# Side-chain replacements in a minibinder against a Streptomyces DUF3515 protein

The target was a DUF3515 domain-containing protein from Streptomyces, possibly a single domain of it. Its site comprised the stretch from Arg75 to Leu95, together with loop residues Thr109, Tyr110 and Ser143 to Leu145. All structures and binding effects described here were computed, not measured.

Target sequence: MSTLVSTIASCSSSGNAVEVSPPSLDAAGIKICRSFYGALPDSLDGLRRRTVTPKSELTAAWGNPAVVLTCGIPRPEKMSDPNADAGTVEGVNWLMENSRDGSYRCTTTYRKVYVQVFLPEKRAHDVGTLMQLAKPIKKWIPSAL

Starting binder, 66 residues: MSKKITKEKLEEIKEKFKDARLFKNALLQVLKEAGDDVSDKELLKRFEKILENFPEIKEEVEKILQ

The two are predicted to dock like this:
């Protein structure tokens, strides 16, 4: 009798590559994001860099469950809410959006392109990822102020 | 209209909107990036940039700045 290792086993089979749709971005933004991408570490807060599909210099991922970085997202609507959650990590300011499942989407504020970091619930209370991204963000993602 | 962000006006804005976390974070970012040597005109220009993102409170803040 065959053992059912169907789409339920797909939970384990997705561990090799992370599927992230890169954003649509103008030429100036792509240039900024490419420079930033070149500065991203192979290890982020102890998490190993992972392959992202489709390949793009606008997206990166680390660990399992994955921390996902996207450079050049559209401006989040919540950025117009003065009461939205916000934080400063090593001199970088973030809009912080929590989801029902306990995950966070953290988006840089007032920079020429928006960098968003998705933190799965397991990593939501771990500031180390944002701390280690601060230097490359400050160097390569210009202030819009 | 908008002339100068005085210390008194800045403190009034901070107190009135102390619970507006994203706005407060943006205000502090402007002050940090501008530094101590920025002209009053340049500081006000940057402050007005952040106000464009917060239409709910923009008019009220601008009245304080008058």
């Amino acid at each position: 009798m065959s053992t059912l290792v169907s789409t339920i086993a797909s939970c384990s089979s997705s561990g090799n590559a992370v599927e992230v749709s890169p954003p649509s971005l103008d030429a100036a933004g792509i240039k900024i994001c490419r420079s930033f991408y070149g500065a991203l570490p192979d290890s982020l807060d102890g998490l190993r860099r992972r392959t992202v599909t489709p390949k793009s210099e606008l997206t990166a991922a680390w660990g399992n469950p994955a921390v996902v970085l996207t450079c050049g997202i559209p401006r989040p609507e919540k950025m117009s809410d003065p009461n939205a959650d916000a934080g400063t990590v090593e001199g970088v300011n973030w809009l912080m959006e929590n989801s029902r499942d306990g995950s966070y989407r953290c988006t840089t504020t007032y920079r020429k392109v928006y960098v968003q970091v998705f933190l799965p619930e397991k990593r939501a209370h771990d500031v180390g990822t944002l701390m280690q991204l601060a230097k490359p963000i400050k160097k390569w993602i210009p202030s819009a102020l | 209209m908008s002339k100068k962000i005085t210390k008194e006006k800045l403190e009034e804005i901070k107190e009135k909107f102390k619970d507006a976390r994203l706005f407060k974070n943006a205000l502090l970012q402007v002050l940090k990036e501008a530094g101590d040597d920025v002209s009053d005109k340049e500081l006000l220009k940057r402050f007005e940039k952040i106000l464009e993102n917060f239409p709910e409170i923009k008019e009220e803040v601008e009245k304080i700045l008058q």

Each mutant was compared with the parent sequence, the best design up to that point. Residues numbered 66 or lower belong to the binder, and all higher numbers to the target.

## A20S/A26V

A20S/A26V performed about as well as the parent sequence in silico and was not retained. Ser20 still rested on target Pro82 and added a hydrogen bond to Asn83, while Val26, like the alanine before it, lay against Tyr110. These modest enlargements appeared tolerated.

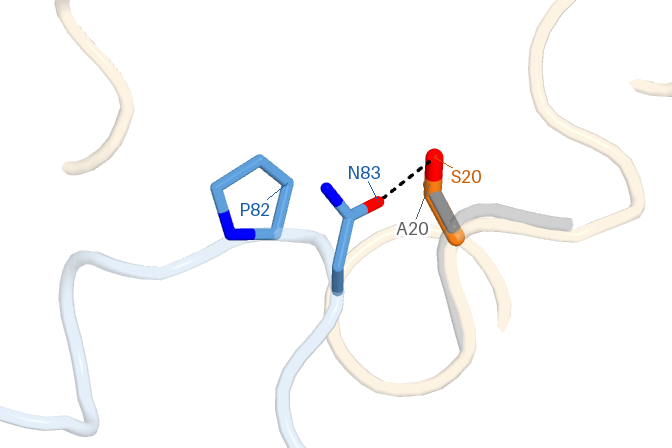
A20S beside target Pro82 and Asn83, with the old side chain gray, the new one orange and target residues blue. Throughout, dashed lines are the polar contacts of just the one model drawn; the description keeps to bonds found in a majority of the models.

## D19N/L22M/I50E/F54L

D19N/L22M/I50E/F54L was predicted to destabilize the complex severely, and no reliable binding mode emerged. Leu22 had packed among target Met79, Pro82, Ala84, Ala86 and Leu95, Ile50 against Tyr110, and Phe54 along Ser80 to Pro82. Placing a charge at nonpolar position 50 may have been costly, but its effect was not isolated.

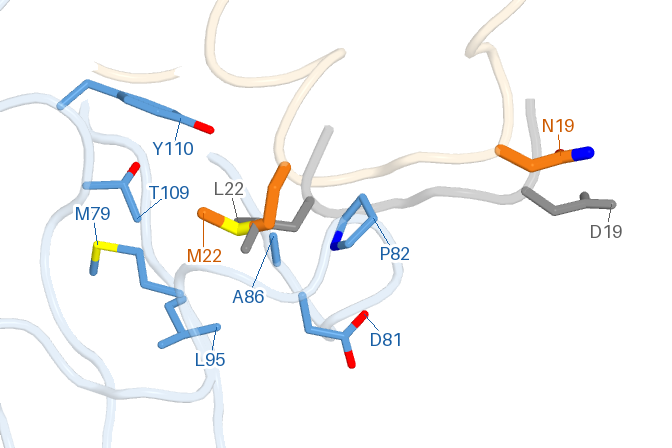
L22M and D19N with target residues including Met79, Pro82 and Leu95.

## R21K/I50V

R21K/I50V outperformed the parent sequence in silico and replaced it. Lys21 kept the backbone hydrogen bond to target Pro82 and added a salt bridge to Asp85, while the smaller Val50 still packed on Tyr110. The new charge pair was a plausible source of the gain, although valine may have contributed.

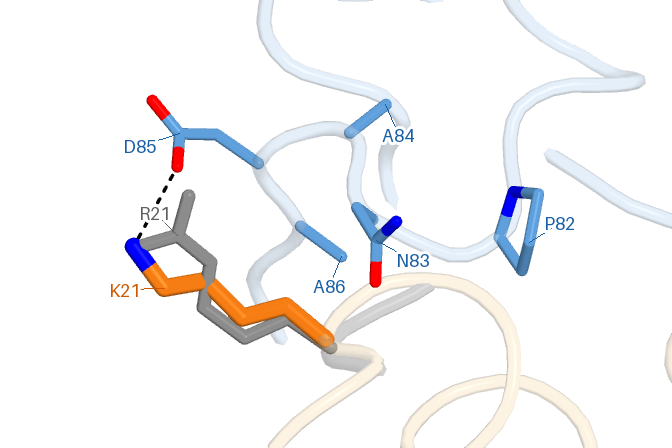
R21K beside target residues Pro82 to Ala86.

## A20L/F23W/Q29V/E33H

A20L/F23W/Q29V/E33H underperformed by a wide margin in silico. Leu20 and Trp23 preserved contact with target Pro82, but Val29 could not reproduce the hydrogen bonding of glutamine to Thr109, and His33 lost the bond from glutamate to Ser143. The missing polar interactions probably outweighed the packing gained elsewhere.

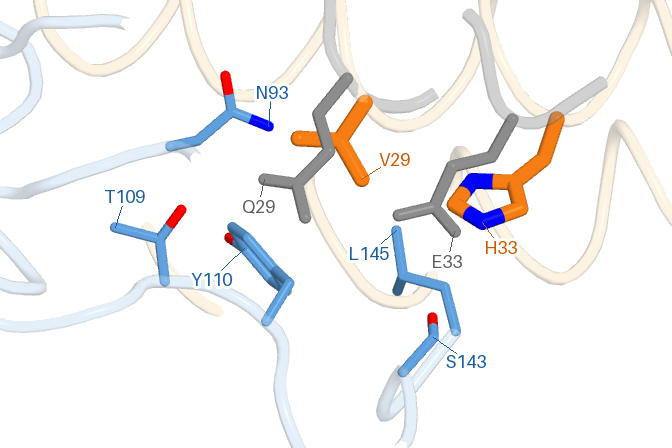
Q29V and E33H with target Asn93, Thr109, Ser143 and Leu145.

## L22V/N53D

L22V/N53D was predicted to stabilize the complex and became the parent sequence. Asp53 turned the asparagine's hydrogen bond with target Arg75 into a salt bridge, kept the bond to Tyr110 and gained a backbone hydrogen bond with Ser80. Val22 only grazed the patch that leucine had filled, and binder residues 21 and 23 lost their backbone bonds to Pro82, while Gln29 gained bonds to Ser143 and the Tyr110 backbone. Better charge pairing and a small repositioning may both have helped.

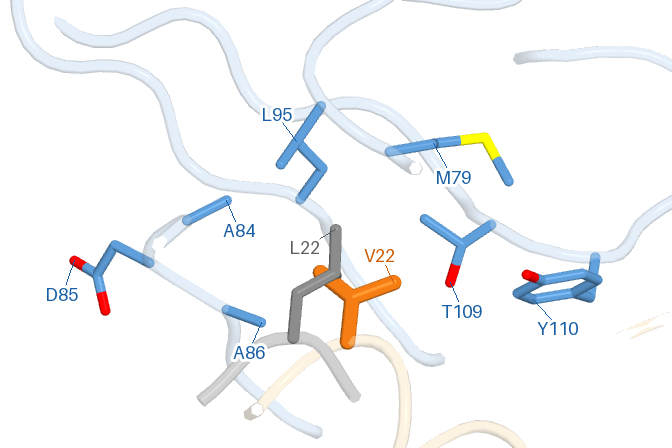
L22V with target residues including Met79, Ala86 and Leu95.

## K21E/D53R

K21E/D53R was predicted to destabilize the complex greatly and gave no dependable pose. The replacements reversed the binder's charges opposite target Asp85 and Arg75, so repulsion in place of the salt bridges was the likely cause.

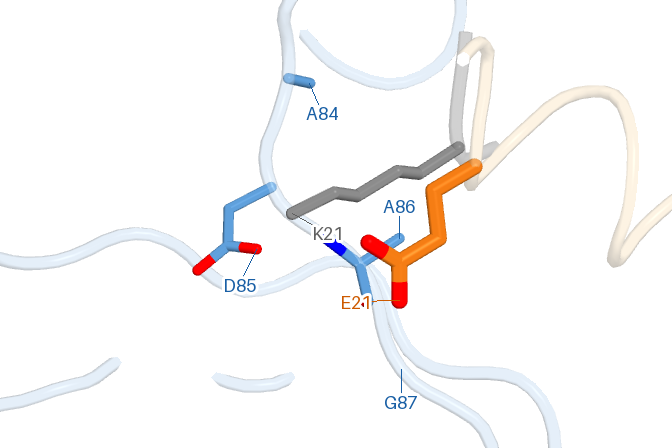
K21E near target Asp85 and Ala86, with the mutant laid onto the earlier design's pose.

## D19N/N25P/R46M/V50L

D19N/N25P/R46M/V50L underperformed markedly in silico. Pro25 lost the backbone hydrogen bond that asparagine had made with target Asn93, and proline may also have distorted the binder's second helix. Met46 scarcely reached Leu145, where arginine had packed, and Leu50 kept Tyr110 but released Leu145.

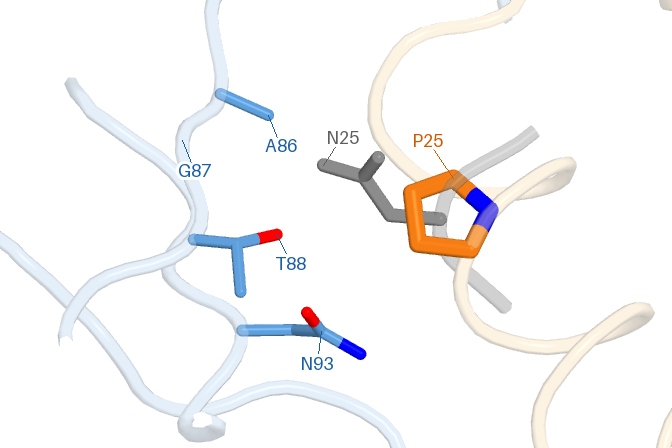
N25P beside target Thr88 and Asn93.

## A20F/D40E

A20F/D40E underperformed the parent sequence in silico. Phe20 lay on target Pro82 as alanine had, but binder Phe54 lost its own contact with that proline. Because position 40 stayed clear of the target, crowding by the new ring was a reasonable inference.

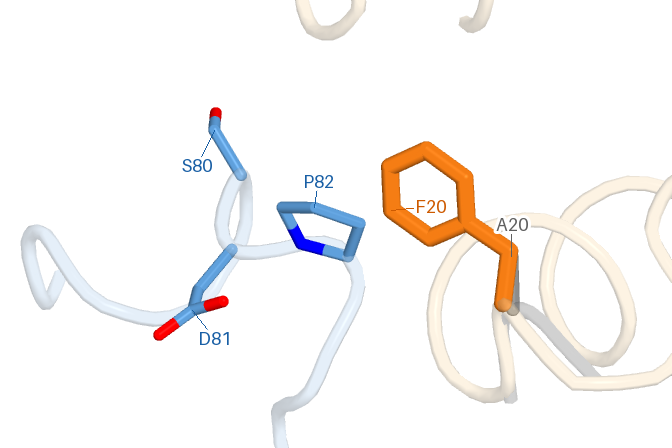
A20F beside target Ser80, Asp81 and Pro82.

## K21G/N25S/Q29I/V30I

K21G/N25S/Q29I/V30I was predicted to destabilize the complex substantially. Gly21 regained a backbone bond to target Pro82 but gave up the Asp85 salt bridge. Ile29 offered only packing where glutamine had hydrogen-bonded to Asn93, Tyr110 and Ser143, and Ile30 made weaker contact with Leu145 than valine had. Ser25 still bonded to Asn93, making it a less likely cause.

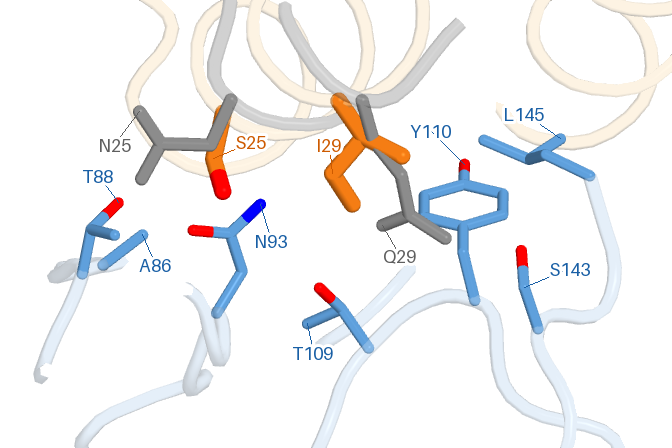
Q29I and N25S with target residues including Asn93, Tyr110 and Ser143.

## V50I/D53Y

V50I/D53Y fell far below the parent sequence in silico, and its placement on the target was uncertain. Isoleucine at position 50 had been accommodated in the starting design, so suspicion fell mainly on Tyr53, a bulky, neutral substitute for the aspartate paired with target Arg75.

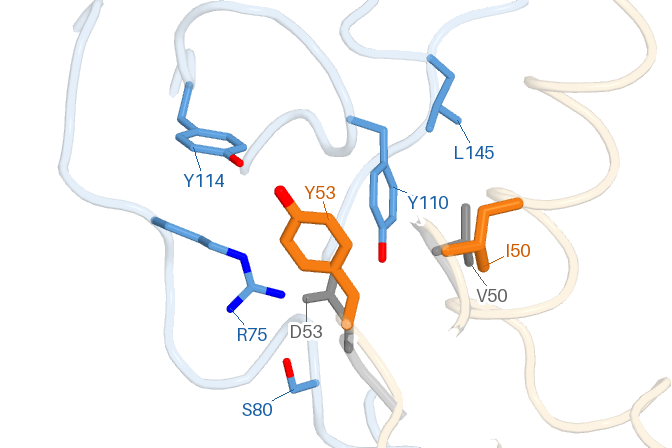
D53Y and V50I near target Arg75, Ser80 and Tyr110, with the mutant laid onto the earlier design's pose.

## V22A/N25R/E33D/R46W

V22A/N25R/E33D/R46W was predicted to destabilize the complex sharply, leaving no credible pose. It shortened Val22 and the Glu33 side chain that had reached target Ser143, and placed larger groups where Asn25 had met Asn93 and Arg46 had met Leu145. No single replacement could be blamed.

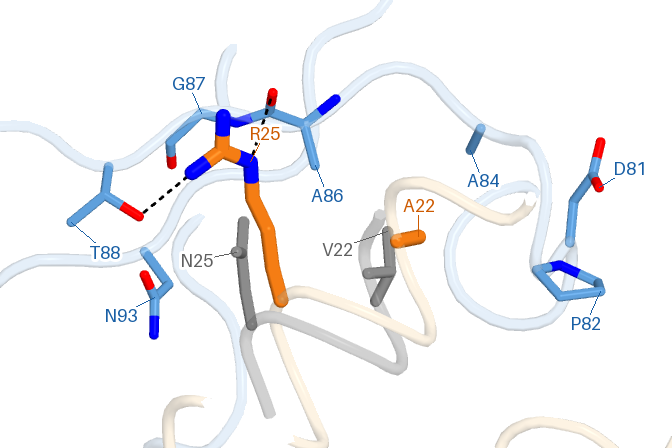
V22A and N25R with target residues including Pro82, Ala86 and Asn93.

## D53R/F54Y

D53R/F54Y underperformed severely in silico, without a trustworthy binding mode. Arg53 again set a positive charge where aspartate had paired with target Arg75, which suggested repulsion. Tyr54 also added a hydroxyl to the ring that had packed on Met79, Ser80 and Pro82.

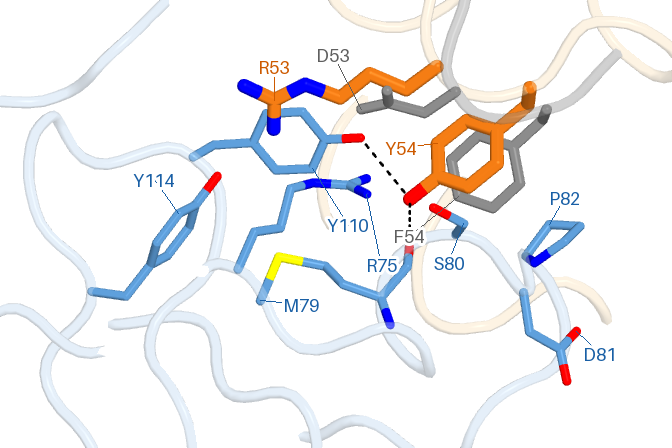
F54Y and D53R with target residues including Arg75, Met79 and Pro82.

## K49I/E52A

K49I/E52A was predicted to leave the stability of the complex essentially unchanged and was not adopted. Ile49 kept the packing on target Leu145 but lost the lysine's hydrogen bond to the Ala144 backbone, which therefore seemed dispensable. Position 52 had no lasting target contact in either form.

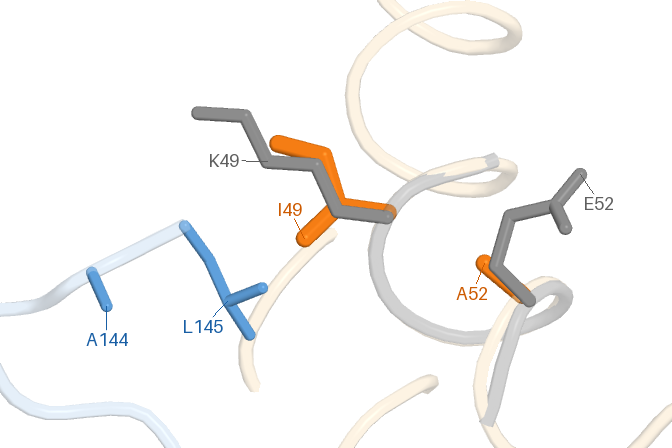
K49I and E52A with target Ala144 and Leu145.

## S2I/K7R/L27V/E48M

S2I/K7R/L27V/E48M outperformed the parent sequence in silico and was carried forward. None of these positions contacted the target steadily before or after replacement, so the contacts did not explain the gain. An effect on the binder's own fold was possible.

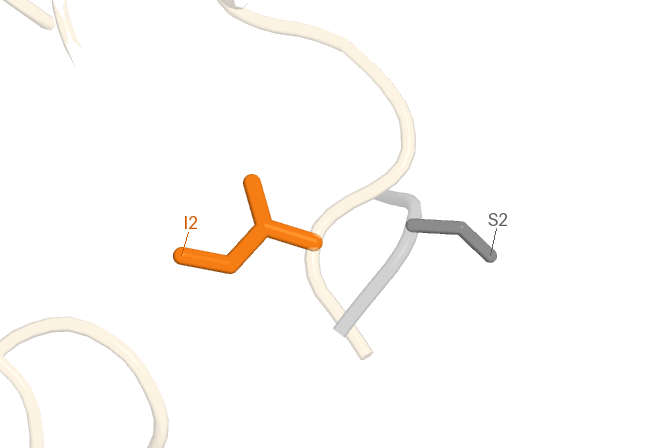
S2I, with no target residue close enough to be drawn.

## D19W/K21L/Q29N/F54Y

D19W/K21L/Q29N/F54Y was predicted to destabilize the complex strongly. Trp19 gained packing on target Pro82, and Tyr54 a hydrogen bond to the Met79 backbone. However, Leu21 could not pair with Asp85, and Asn29, a methylene shorter than glutamine, lost the bonds to Asn93, Tyr110 and Ser143. Reach, as well as polarity, appeared to matter at position 29.

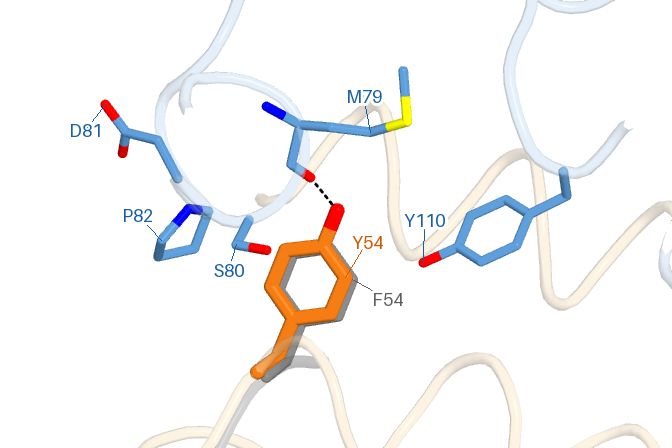
F54Y with target residues including Met79, Ser80 and Pro82.

## A20D/V50I/D53H/E56A

A20D/V50I/D53H/E56A greatly underperformed in silico, and no convincing pose was found. His53 removed the negative charge facing target Arg75, while Asp20 put a charge where alanine had packed on Pro82. Either could have been responsible, as could the added bulk at position 50.

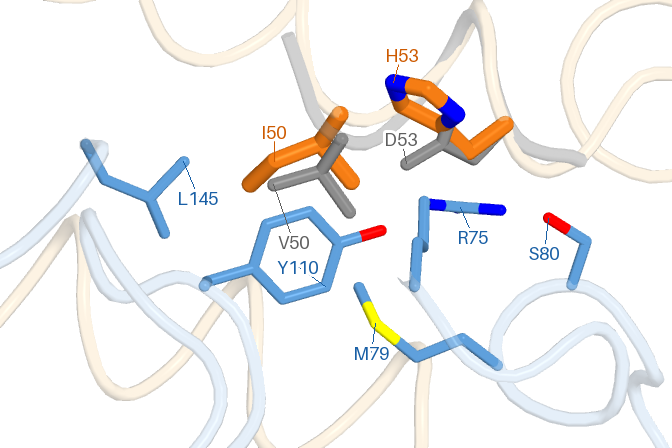
D53H and V50I near target Arg75, Tyr110 and Leu145, with the mutant laid onto the earlier design's pose.

## D19E/A26L

D19E/A26L was predicted to destabilize the complex considerably. Glu19 remained peripheral, and Leu26 packed on target Tyr110 as alanine had. Despite new backbone bonds elsewhere, binder Gln29 lost its bond to the Tyr110 backbone and Val50 its contact with Leu145. Leucine may have been too large for a space that had earlier accepted valine.

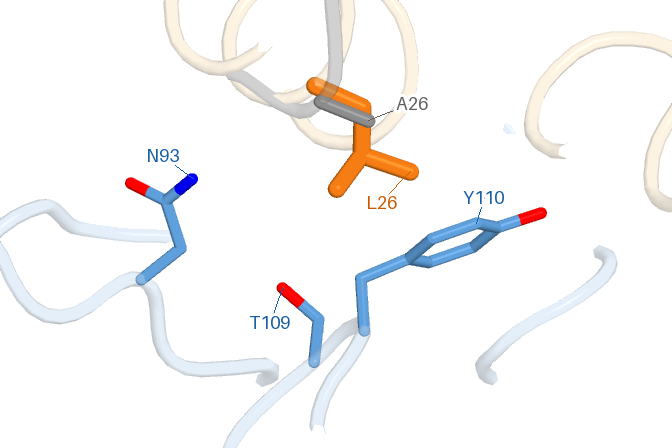
A26L beside target Asn93, Thr109 and Tyr110.

## A20R/E33T

A20R/E33T underperformed heavily in silico. Arg20 stayed on target Pro82, but the short Thr33 lost the glutamate's hydrogen bond to Ser143. Binder Gln29 also lost its bonds to Ser143 and Tyr110 while Lys21 and Val22 bonded to the Pro82 backbone, suggesting an unfavorable shift of the second helix.

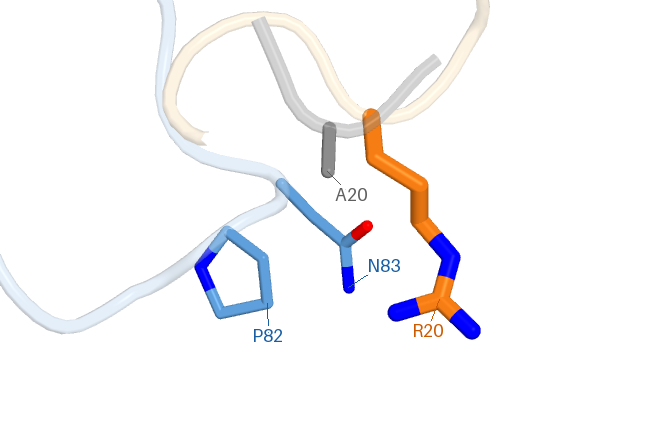
A20R beside target Pro82 and Asn83.

## The resulting design and the preferences of the target

The best design combined R21K/I50V, L22V/N53D and S2I/K7R/L27V/E48M. It far outperformed the starting binder in silico, and its interface was predicted with confidence.

Final sequence: MIKKITREKLEEIKEKFKDAKVFKNAVLQVLKEAGDDVSDKELLKRFMKVLEDFPEIKEEVEKILQ

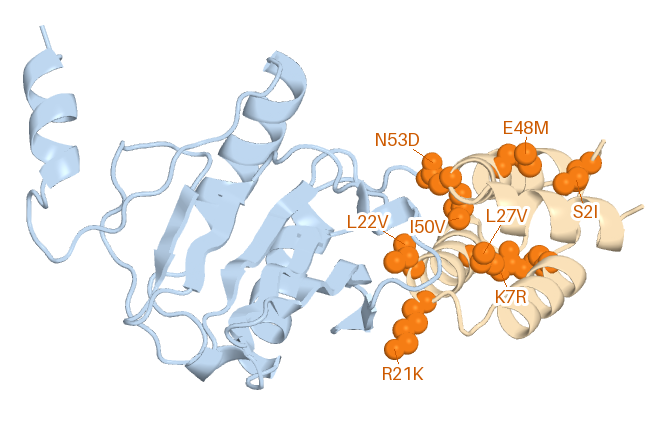
The final complex, with the target pale blue, the binder pale orange and side chains that differ from the start as orange spheres.

The predictions favored complementary charges on the binder: Lys21 opposite target Asp85 and Asp53 opposite Arg75. They also favored side chains long and polar enough to hydrogen-bond, with Gln29 reaching Asn93, Tyr110 and Ser143, and Glu33 reaching Ser143. Asn25 added a backbone bond with Asn93.

For packing, the preferred residues were mostly compact: Ala20 on target Pro82, Val22 on Met79, Ala26 on Tyr110, Val30 on Leu145 and Val50 on both Tyr110 and Leu145. Phe54 covered Ser80 and Pro82, while Arg46 and Lys49 lay against Leu145.

Because every mutant carried several replacements, individual preferences remained inferences. With that reservation, the predictions argued against positive or aromatic residues at position 53, loss of the positive charge at 21, shorter or nonpolar side chains at 29 and 33, proline at 25, and bulky groups at 20 and 26.